Rus is a Holliday junction resolvase, an enzyme that cuts four-way DNA junctions. The site addressed here combined an exposed helix face with a neighbouring strand and several loops.

Target sequence: MISISVPLPAKELSPNARVHWRVKARATKSARENAFAAAIVHGKPMWKAASVLCVFTFKDKRSRDRDNLLSSLKAVFDGLADAGVVANDSALTYKPVEITAPDKANPRVVIYIEETK

Starting binder, 92 residues: NEEEEAIRIFERAFEELVELLKEEGDPSKFSKKEKKKLRTIHSIFKSALRVMEALPGDDEKGDYQRTQLRNALSAANRLLELLAEKEAEEKQ

This is the structural model for those sequences.
Amino acid sequence: MISISVPLPAKELSPNARVHWRVKARATKSARENAFAAAIVHGKPMWKAASVLCVFTFKDKRSRDRDNLLSSLKAVFDGLADAGVVANDSALTYKPVEITAPDKANPRVVIYIEETK
Amino acid sequence: NEEEEAIRIFERAFEELVELLKEEGDPSKFSKKEKKKLRTIHSIFKSALRVMEALPGDDEKGDYQRTQLRNALSAANRLLELLAEKEAEEKQ
């Protein structure tokens, strides 16, 4: 099992965002590279199938649209593939997202990746 | 200002780290020049994080940047640990 931490996805990466393509491209590159750097230190297992559990920690308890949370992490999953955790993100199966108690000092997403058969 | 400069320097160093790791993901295989680059990148991450943590951030951009910096420093620390472990083994 591998775990990584990344920032909460930028608003530009929400499926509902309406932003200039360069803004979205910059946010995509940043998210992808953050995930790459966080994952590469775990080696390159190249798992043929893996499950991911994404655990969101926000600054407050406001209600969130869970359907949009995973969609906002597409670049992060591409970064896992860049780092050699899996060959591509099609190897990933997604568990239901979890949301923790708030943490005002350290909002983040923790992603647990585990090989499956 | 000081915050903007710290972020610009961090972003450049982070790009260099990513480029380094895409060419060779195993730090034990780094050349002398690449090892020096990693140590410089690590120093830049430490300095940038110190600046960013000293500023009260109450917005999403600042939160994003601090997490990004913490994670980048953690990765650089881990890479340096792997280098140190390999070098210690070679001296035994």

All structures and binding outcomes described here were computational predictions, not measurements.

At the start, the binder's first helix laid Phe14, Val18, Leu21 and Lys22 against target Glu33, Phe36, Ala37 and Ile40. Its third helix made a more polar series of contacts, running from target Lys11 and Lys59 past Asn34 to Val41.

## Asp63 to Asn

Replacing binder Asp63 with Asn made predicted binding much weaker than at the start. The neutral amide still touched target Pro107 but lost the salt bridge to Lys59. Further along the third helix, Tyr64 and Gln68 lost hydrogen bonds, suggesting that the charge pair had helped position this stretch.

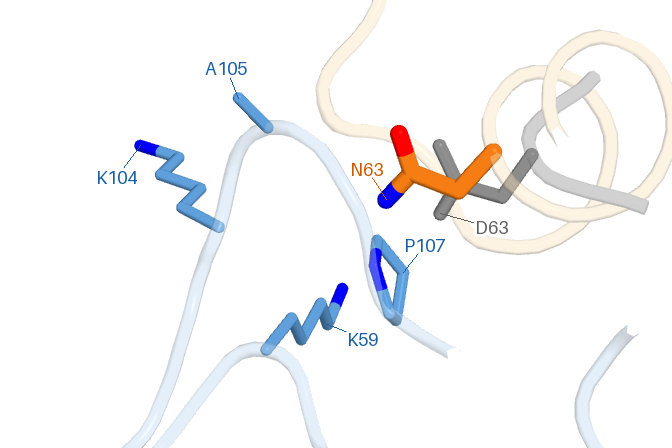
Binder Asp63 (gray) to Asn (orange), with target Lys59, Lys104 and Pro107 in blue. Here and below, any dashes link polar atoms that lie close in one sampled model; only those that persist from model to model count as bonds in the text.

## Glu19 to Lys

The modelled interface improved when binder Glu19 became Lys. Neither side chain at this first-helix position made lasting contact with the target, so the contacts did not explain the gain. This variant became the running best, and Lys19 was carried forward.

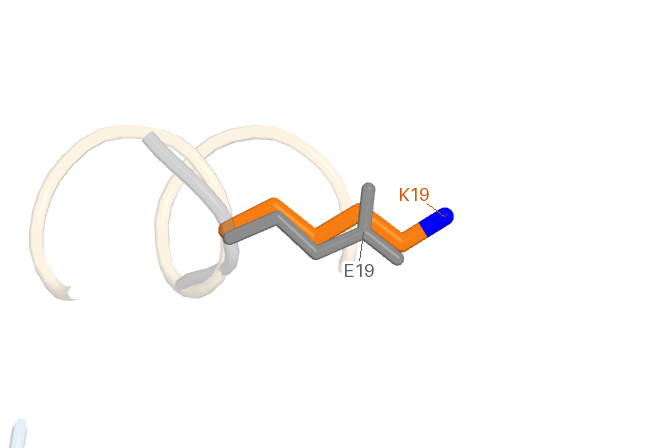
Binder Glu19 to Lys, with no target residue near enough to draw.

## Ala75 to Met, Leu82 to Ile

Together, binder Ala75 to Met and Leu82 to Ile were expected to hurt greatly. Alanine had only grazed the target helix, whereas methionine pressed against its Ala37 and Ala38; Ile82 lost leucine's faint contact with Val41. Binder Phe14, Asp63 and Tyr64 each lost a packing partner, possibly because the added bulk disturbed the fit.

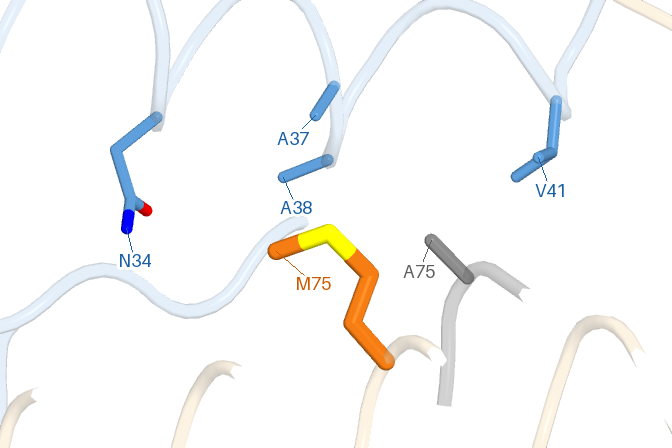
Binder Ala75 to Met, beside target Ala37, Ala38 and Val41.

## Asp58 to Asn, Ala75 to Leu

Changing binder Asp58 to Asn and Ala75 to Leu left predicted binding about level, and neither was kept. Asn58, in a loop, made a backbone hydrogen bond to target Lys59, and Leu75 rested on Ala37. Contacts lost by binder Arg70, Asn71 and Arg78 may have offset these additions.

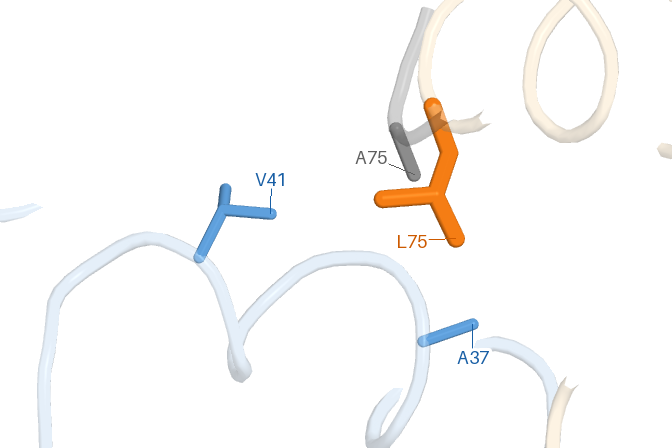
Binder Ala75 to Leu, facing target Ala37 and Val41.

## Asp63 to Gln

With binder Asp63 changed to Gln, the modelled interface deteriorated sharply. Glutamine reached the backbone of target Lys104 but could not form a salt bridge with Lys59. Binder Tyr64 and Gln68 again lost hydrogen bonds, as with the shorter amide.

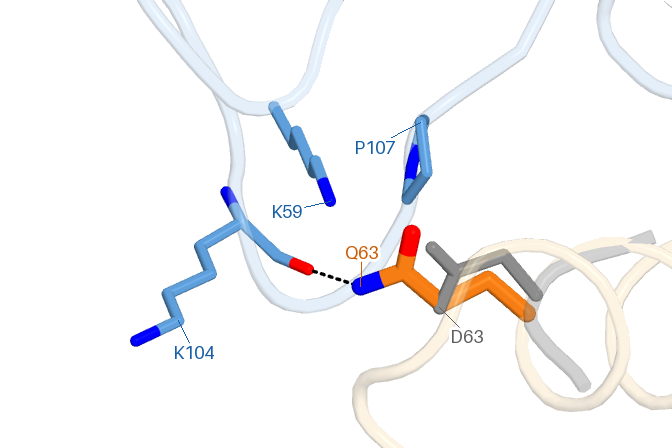
Binder Asp63 to Gln, among target Lys59, Lys104 and Pro107.

## Asp63 to Glu

Binder Asp63 to Glu gave far weaker predicted binding. The binder could not be placed reliably, so no new contacts could be read. Since glutamate keeps the charge but adds a methylene, pairing with target Lys59 probably depended on length as well.

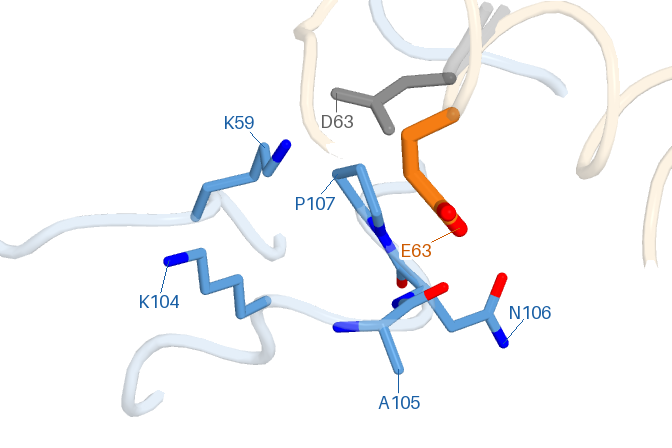
Binder Asp63 to Glu, overlaid on the earlier pose near target Lys59 and Pro107.

## Arg70 to Lys

Exchanging binder Arg70 for Lys was expected to hurt considerably. Arginine's branched guanidinium group can serve several partners, and here the residue had hydrogen-bonded to target Asn106 and the Ala105 backbone. Lysine held neither despite its equal charge, and binder Tyr64, Thr67 and Gln68 also lost hydrogen bonds.

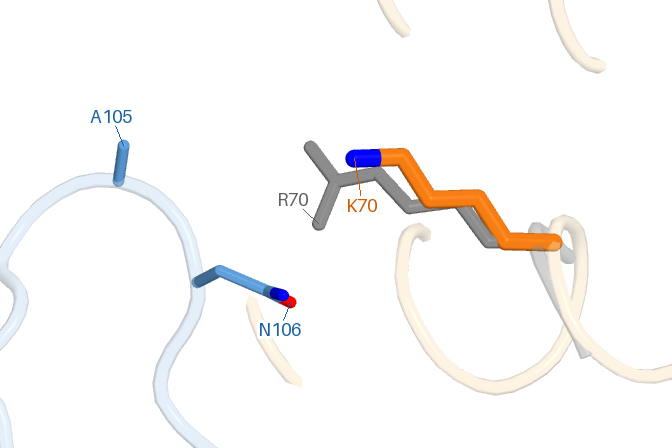
Binder Arg70 to Lys, beside target Ala105 and Asn106.

## Tyr64 to Arg, Arg78 to Thr

Predicted binding fell steeply with binder Tyr64 to Arg and Arg78 to Thr. Arg64 lay against target Pro7 and Ala10 but lacked tyrosine's hydrogen bonds to Ser30 and Asn34. Thr78 preserved the contact with target Val41, making position 64 the likelier cause, though this variant did not isolate it.

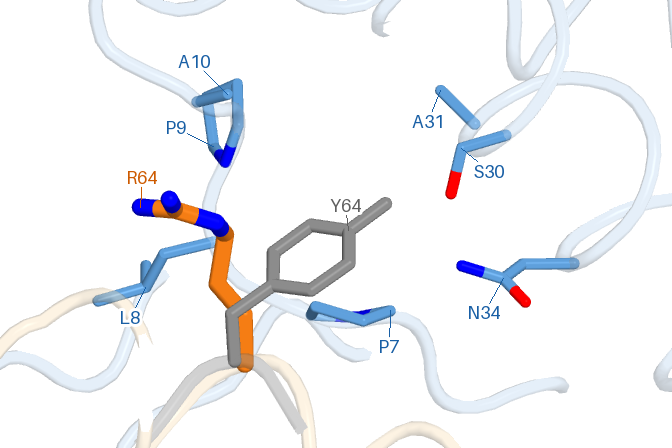
Binder Tyr64 to Arg, with target Pro7, Ala10, Ser30 and Asn34.

## Val18 to Arg, Tyr64 to Ile

Combining binder Val18 to Arg with Tyr64 to Ile made the modelled interface deteriorate severely. No dependable pose emerged. A long, charged side chain might fit poorly where valine had met target Glu33 and Phe36, and isoleucine lacks tyrosine's ring and hydroxyl, but their effects could not be separated.

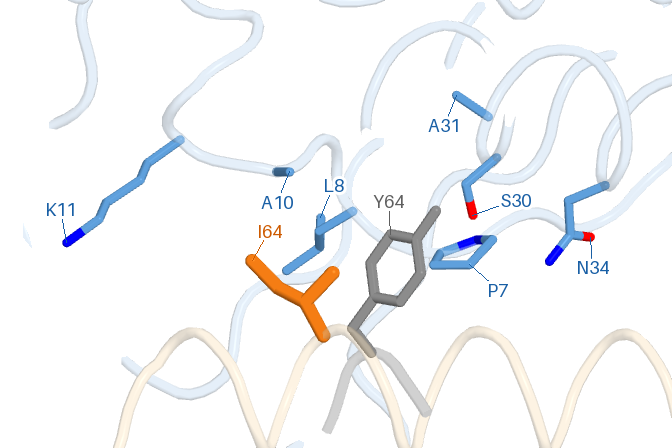
Binder Tyr64 to Ile, near target Pro7, Ser30 and Asn34.

## Asn71 to Gly

Binder Asn71 to Gly made little difference to predicted binding and was not retained. Asparagine had leaned on target Ser5 and hydrogen-bonded to its backbone; glycine did neither. That bond may have been worth little more than the bonds to water it displaced.

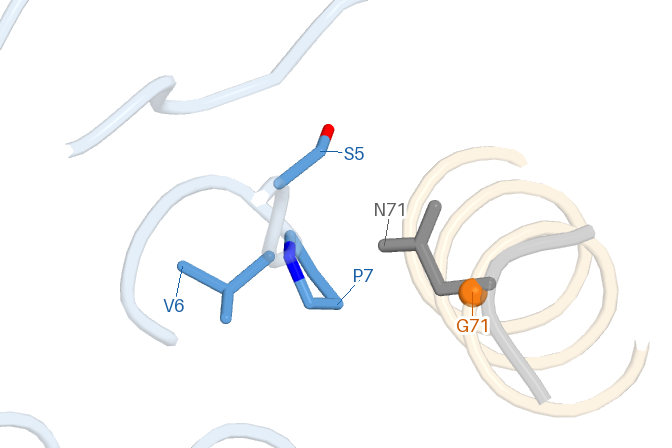
Binder Asn71 to Gly, alongside target Ser5, Val6 and Pro7.

## Leu79 to Phe

Predicted binding was weaker after binder Leu79 became Phe. The ring settled on target Ile40 instead of Val41, while binder Leu21 lost its own hold on Ile40, suggesting competition for that surface. A new salt bridge from binder Lys22 to target Asp82 did not compensate.

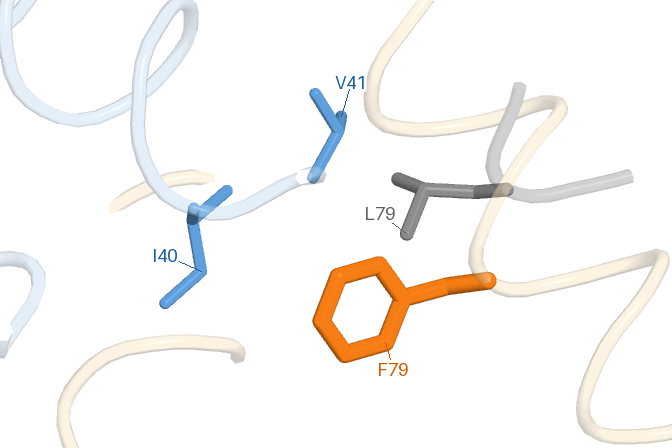
Binder Leu79 to Phe, against target Ile40 and Val41.

## Leu21 to Phe

Binder Leu21 to Phe was expected to hurt badly. The residue kept target Phe36 and Ile40 and also reached Lys44 and Ala83, but the pose shifted, and binder Val18, Lys22 and Asp63 lost packing contacts. Accommodating the ring apparently cost more elsewhere than it gained locally.

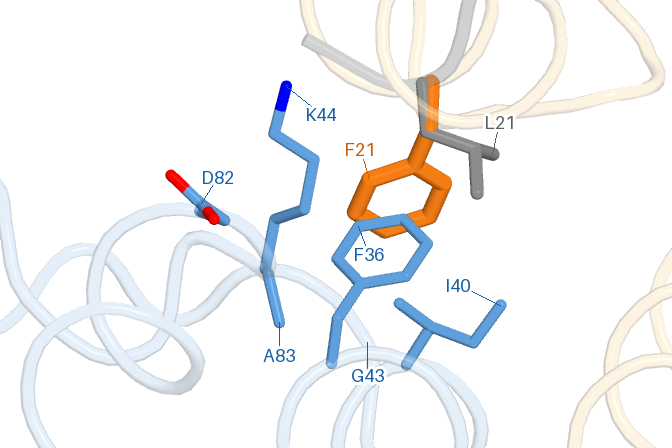
Binder Leu21 to Phe near target Phe36, Ile40, Lys44 and Ala83, with the old binder overlaid on the new pose.

## Tyr64 to Asn

The modelled interface deteriorated greatly when binder Tyr64 became Asn. The short amide only brushed target Pro7 and Leu8, the bonds to Ser30 and Asn34 vanished, and binder Gln68 let go of Asn34. Polarity alone seemed no substitute for tyrosine's reach and flat packing surface.

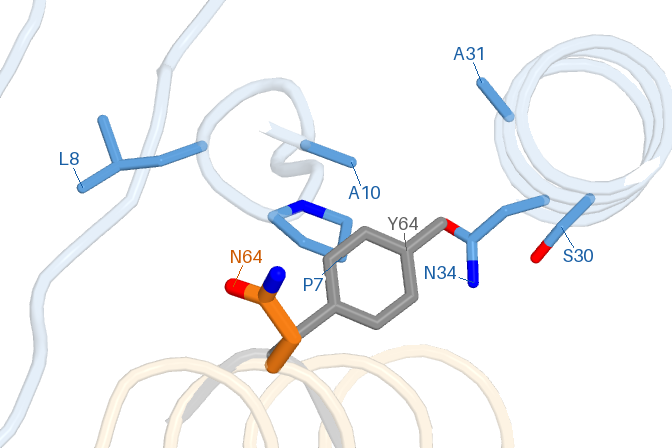
Binder Tyr64 to Asn, with target Pro7, Leu8, Ser30 and Asn34.

## Glu60 to Pro, Arg70 to Ala

Pairing binder Glu60 to Pro with Arg70 to Ala left predicted binding much weaker. The first replacement removed a salt bridge to target Lys11, and the second removed the hydrogen bonds to Ala105 and Asn106. Binder Tyr64 and Thr67 lost bonds too, and neither replacement could be blamed alone.

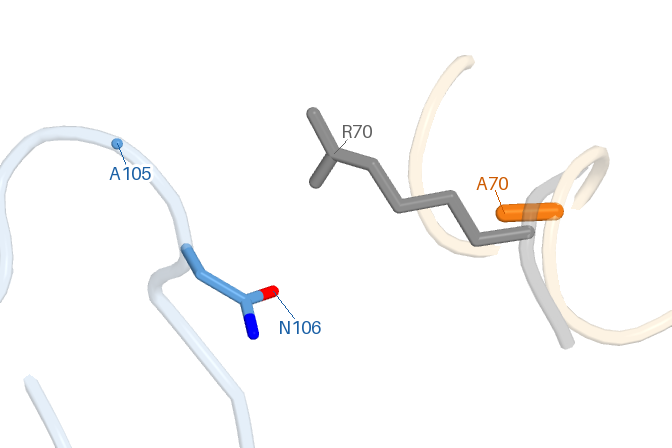
Binder Arg70 to Ala, opposite target Ala105 and Asn106.

## Asp58 to Ser, Leu79 to Glu

Binder Asp58 to Ser and Leu79 to Glu were jointly expected to hurt substantially. Ser58 gained a backbone hydrogen bond to target Lys59, but Glu79 gave up leucine's packing against Val41. A carboxylate suits that nonpolar surface poorly, which plausibly contributed.

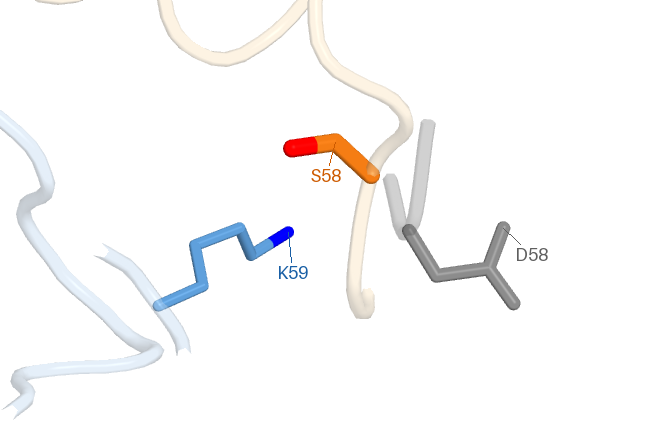
Binder Asp58 to Ser, next to target Lys59.

## Arg70 to Phe, Asn71 to Glu

With binder Arg70 to Phe and Asn71 to Glu, predicted binding was essentially unchanged, and the running best stood. Phe70 made no lasting contact, while Glu71 touched target Ser5 without the former hydrogen bond. Arginine's bonds were thus dispensable in this combination. Unlike in the Lys70 and Ala70 variants, binder Tyr64 and Thr67 kept their bonds, which may explain the tolerance.

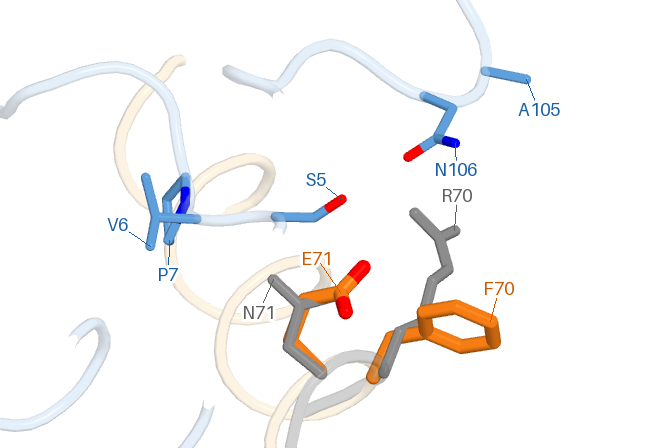
Binder Arg70 to Phe and Asn71 to Glu, with target Ser5, Ala105 and Asn106.

## Ala75 to Thr, Leu82 to Ile

Predicted binding grew stronger with binder Ala75 to Thr and Leu82 to Ile, and both joined the running best. Threonine turned alanine's glancing contact into a hydrogen bond to the backbone of target Ala37. Ile82 made no steady contact, and binder Glu60 lost its salt bridge to Lys11. The Met75 variant differed only at position 75, so threonine was clearly preferred to methionine, although the gain over the running best belonged to the pair.

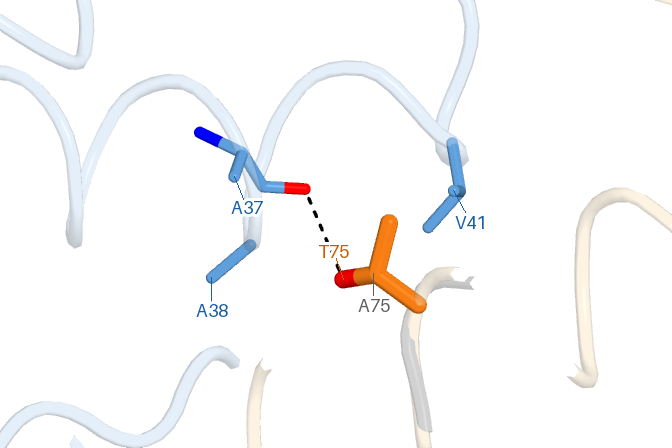
Binder Ala75 to Thr, beside target Ala37, Ala38 and Val41.

## The resulting design and its lessons

The best design overall carried Glu19 to Lys, Ala75 to Thr and Leu82 to Ile, and its interface was predicted with confidence.

Final sequence: NEEEEAIRIFERAFEELVKLLKEEGDPSKFSKKEKKKLRTIHSIFKSALRVMEALPGDDEKGDYQRTQLRNALSTANRLLEILAEKEAEEKQ

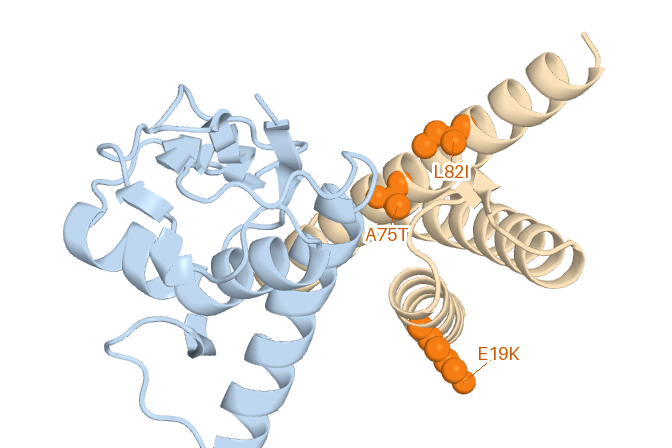
The final complex, with the target pale blue, the binder pale orange and the replaced side chains as orange spheres.

The predictions favored a binder with two complementary regions. In the nonpolar one, binder Phe14, Val18, Leu21 and Leu79, flanked by Lys22 and Arg78, covered the target helix from Glu33 to Val41. Leucine suited positions 21 and 79 better than phenylalanine, and a small hydrogen-bonding threonine fitted position 75, alongside Ile82.

In the polar region, they favored a short acid at binder position 63 for target Lys59, and tyrosine at 64 to cover Pro7 while reaching Ser30 and Asn34. Binder Thr67, Gln68 and Arg70 extended this network, whereas position 71 was tolerant. Away from direct contact, lysine was preferred to glutamate at 19.

The predictions argued against neutralizing or lengthening Asp63, replacing Tyr64 and placing lysine at 70. Paired replacements also cast doubt on methionine at 75 and an acid at 79. New local contacts were generally disfavored when they came at the expense of the third helix's central hydrogen bonds and packing.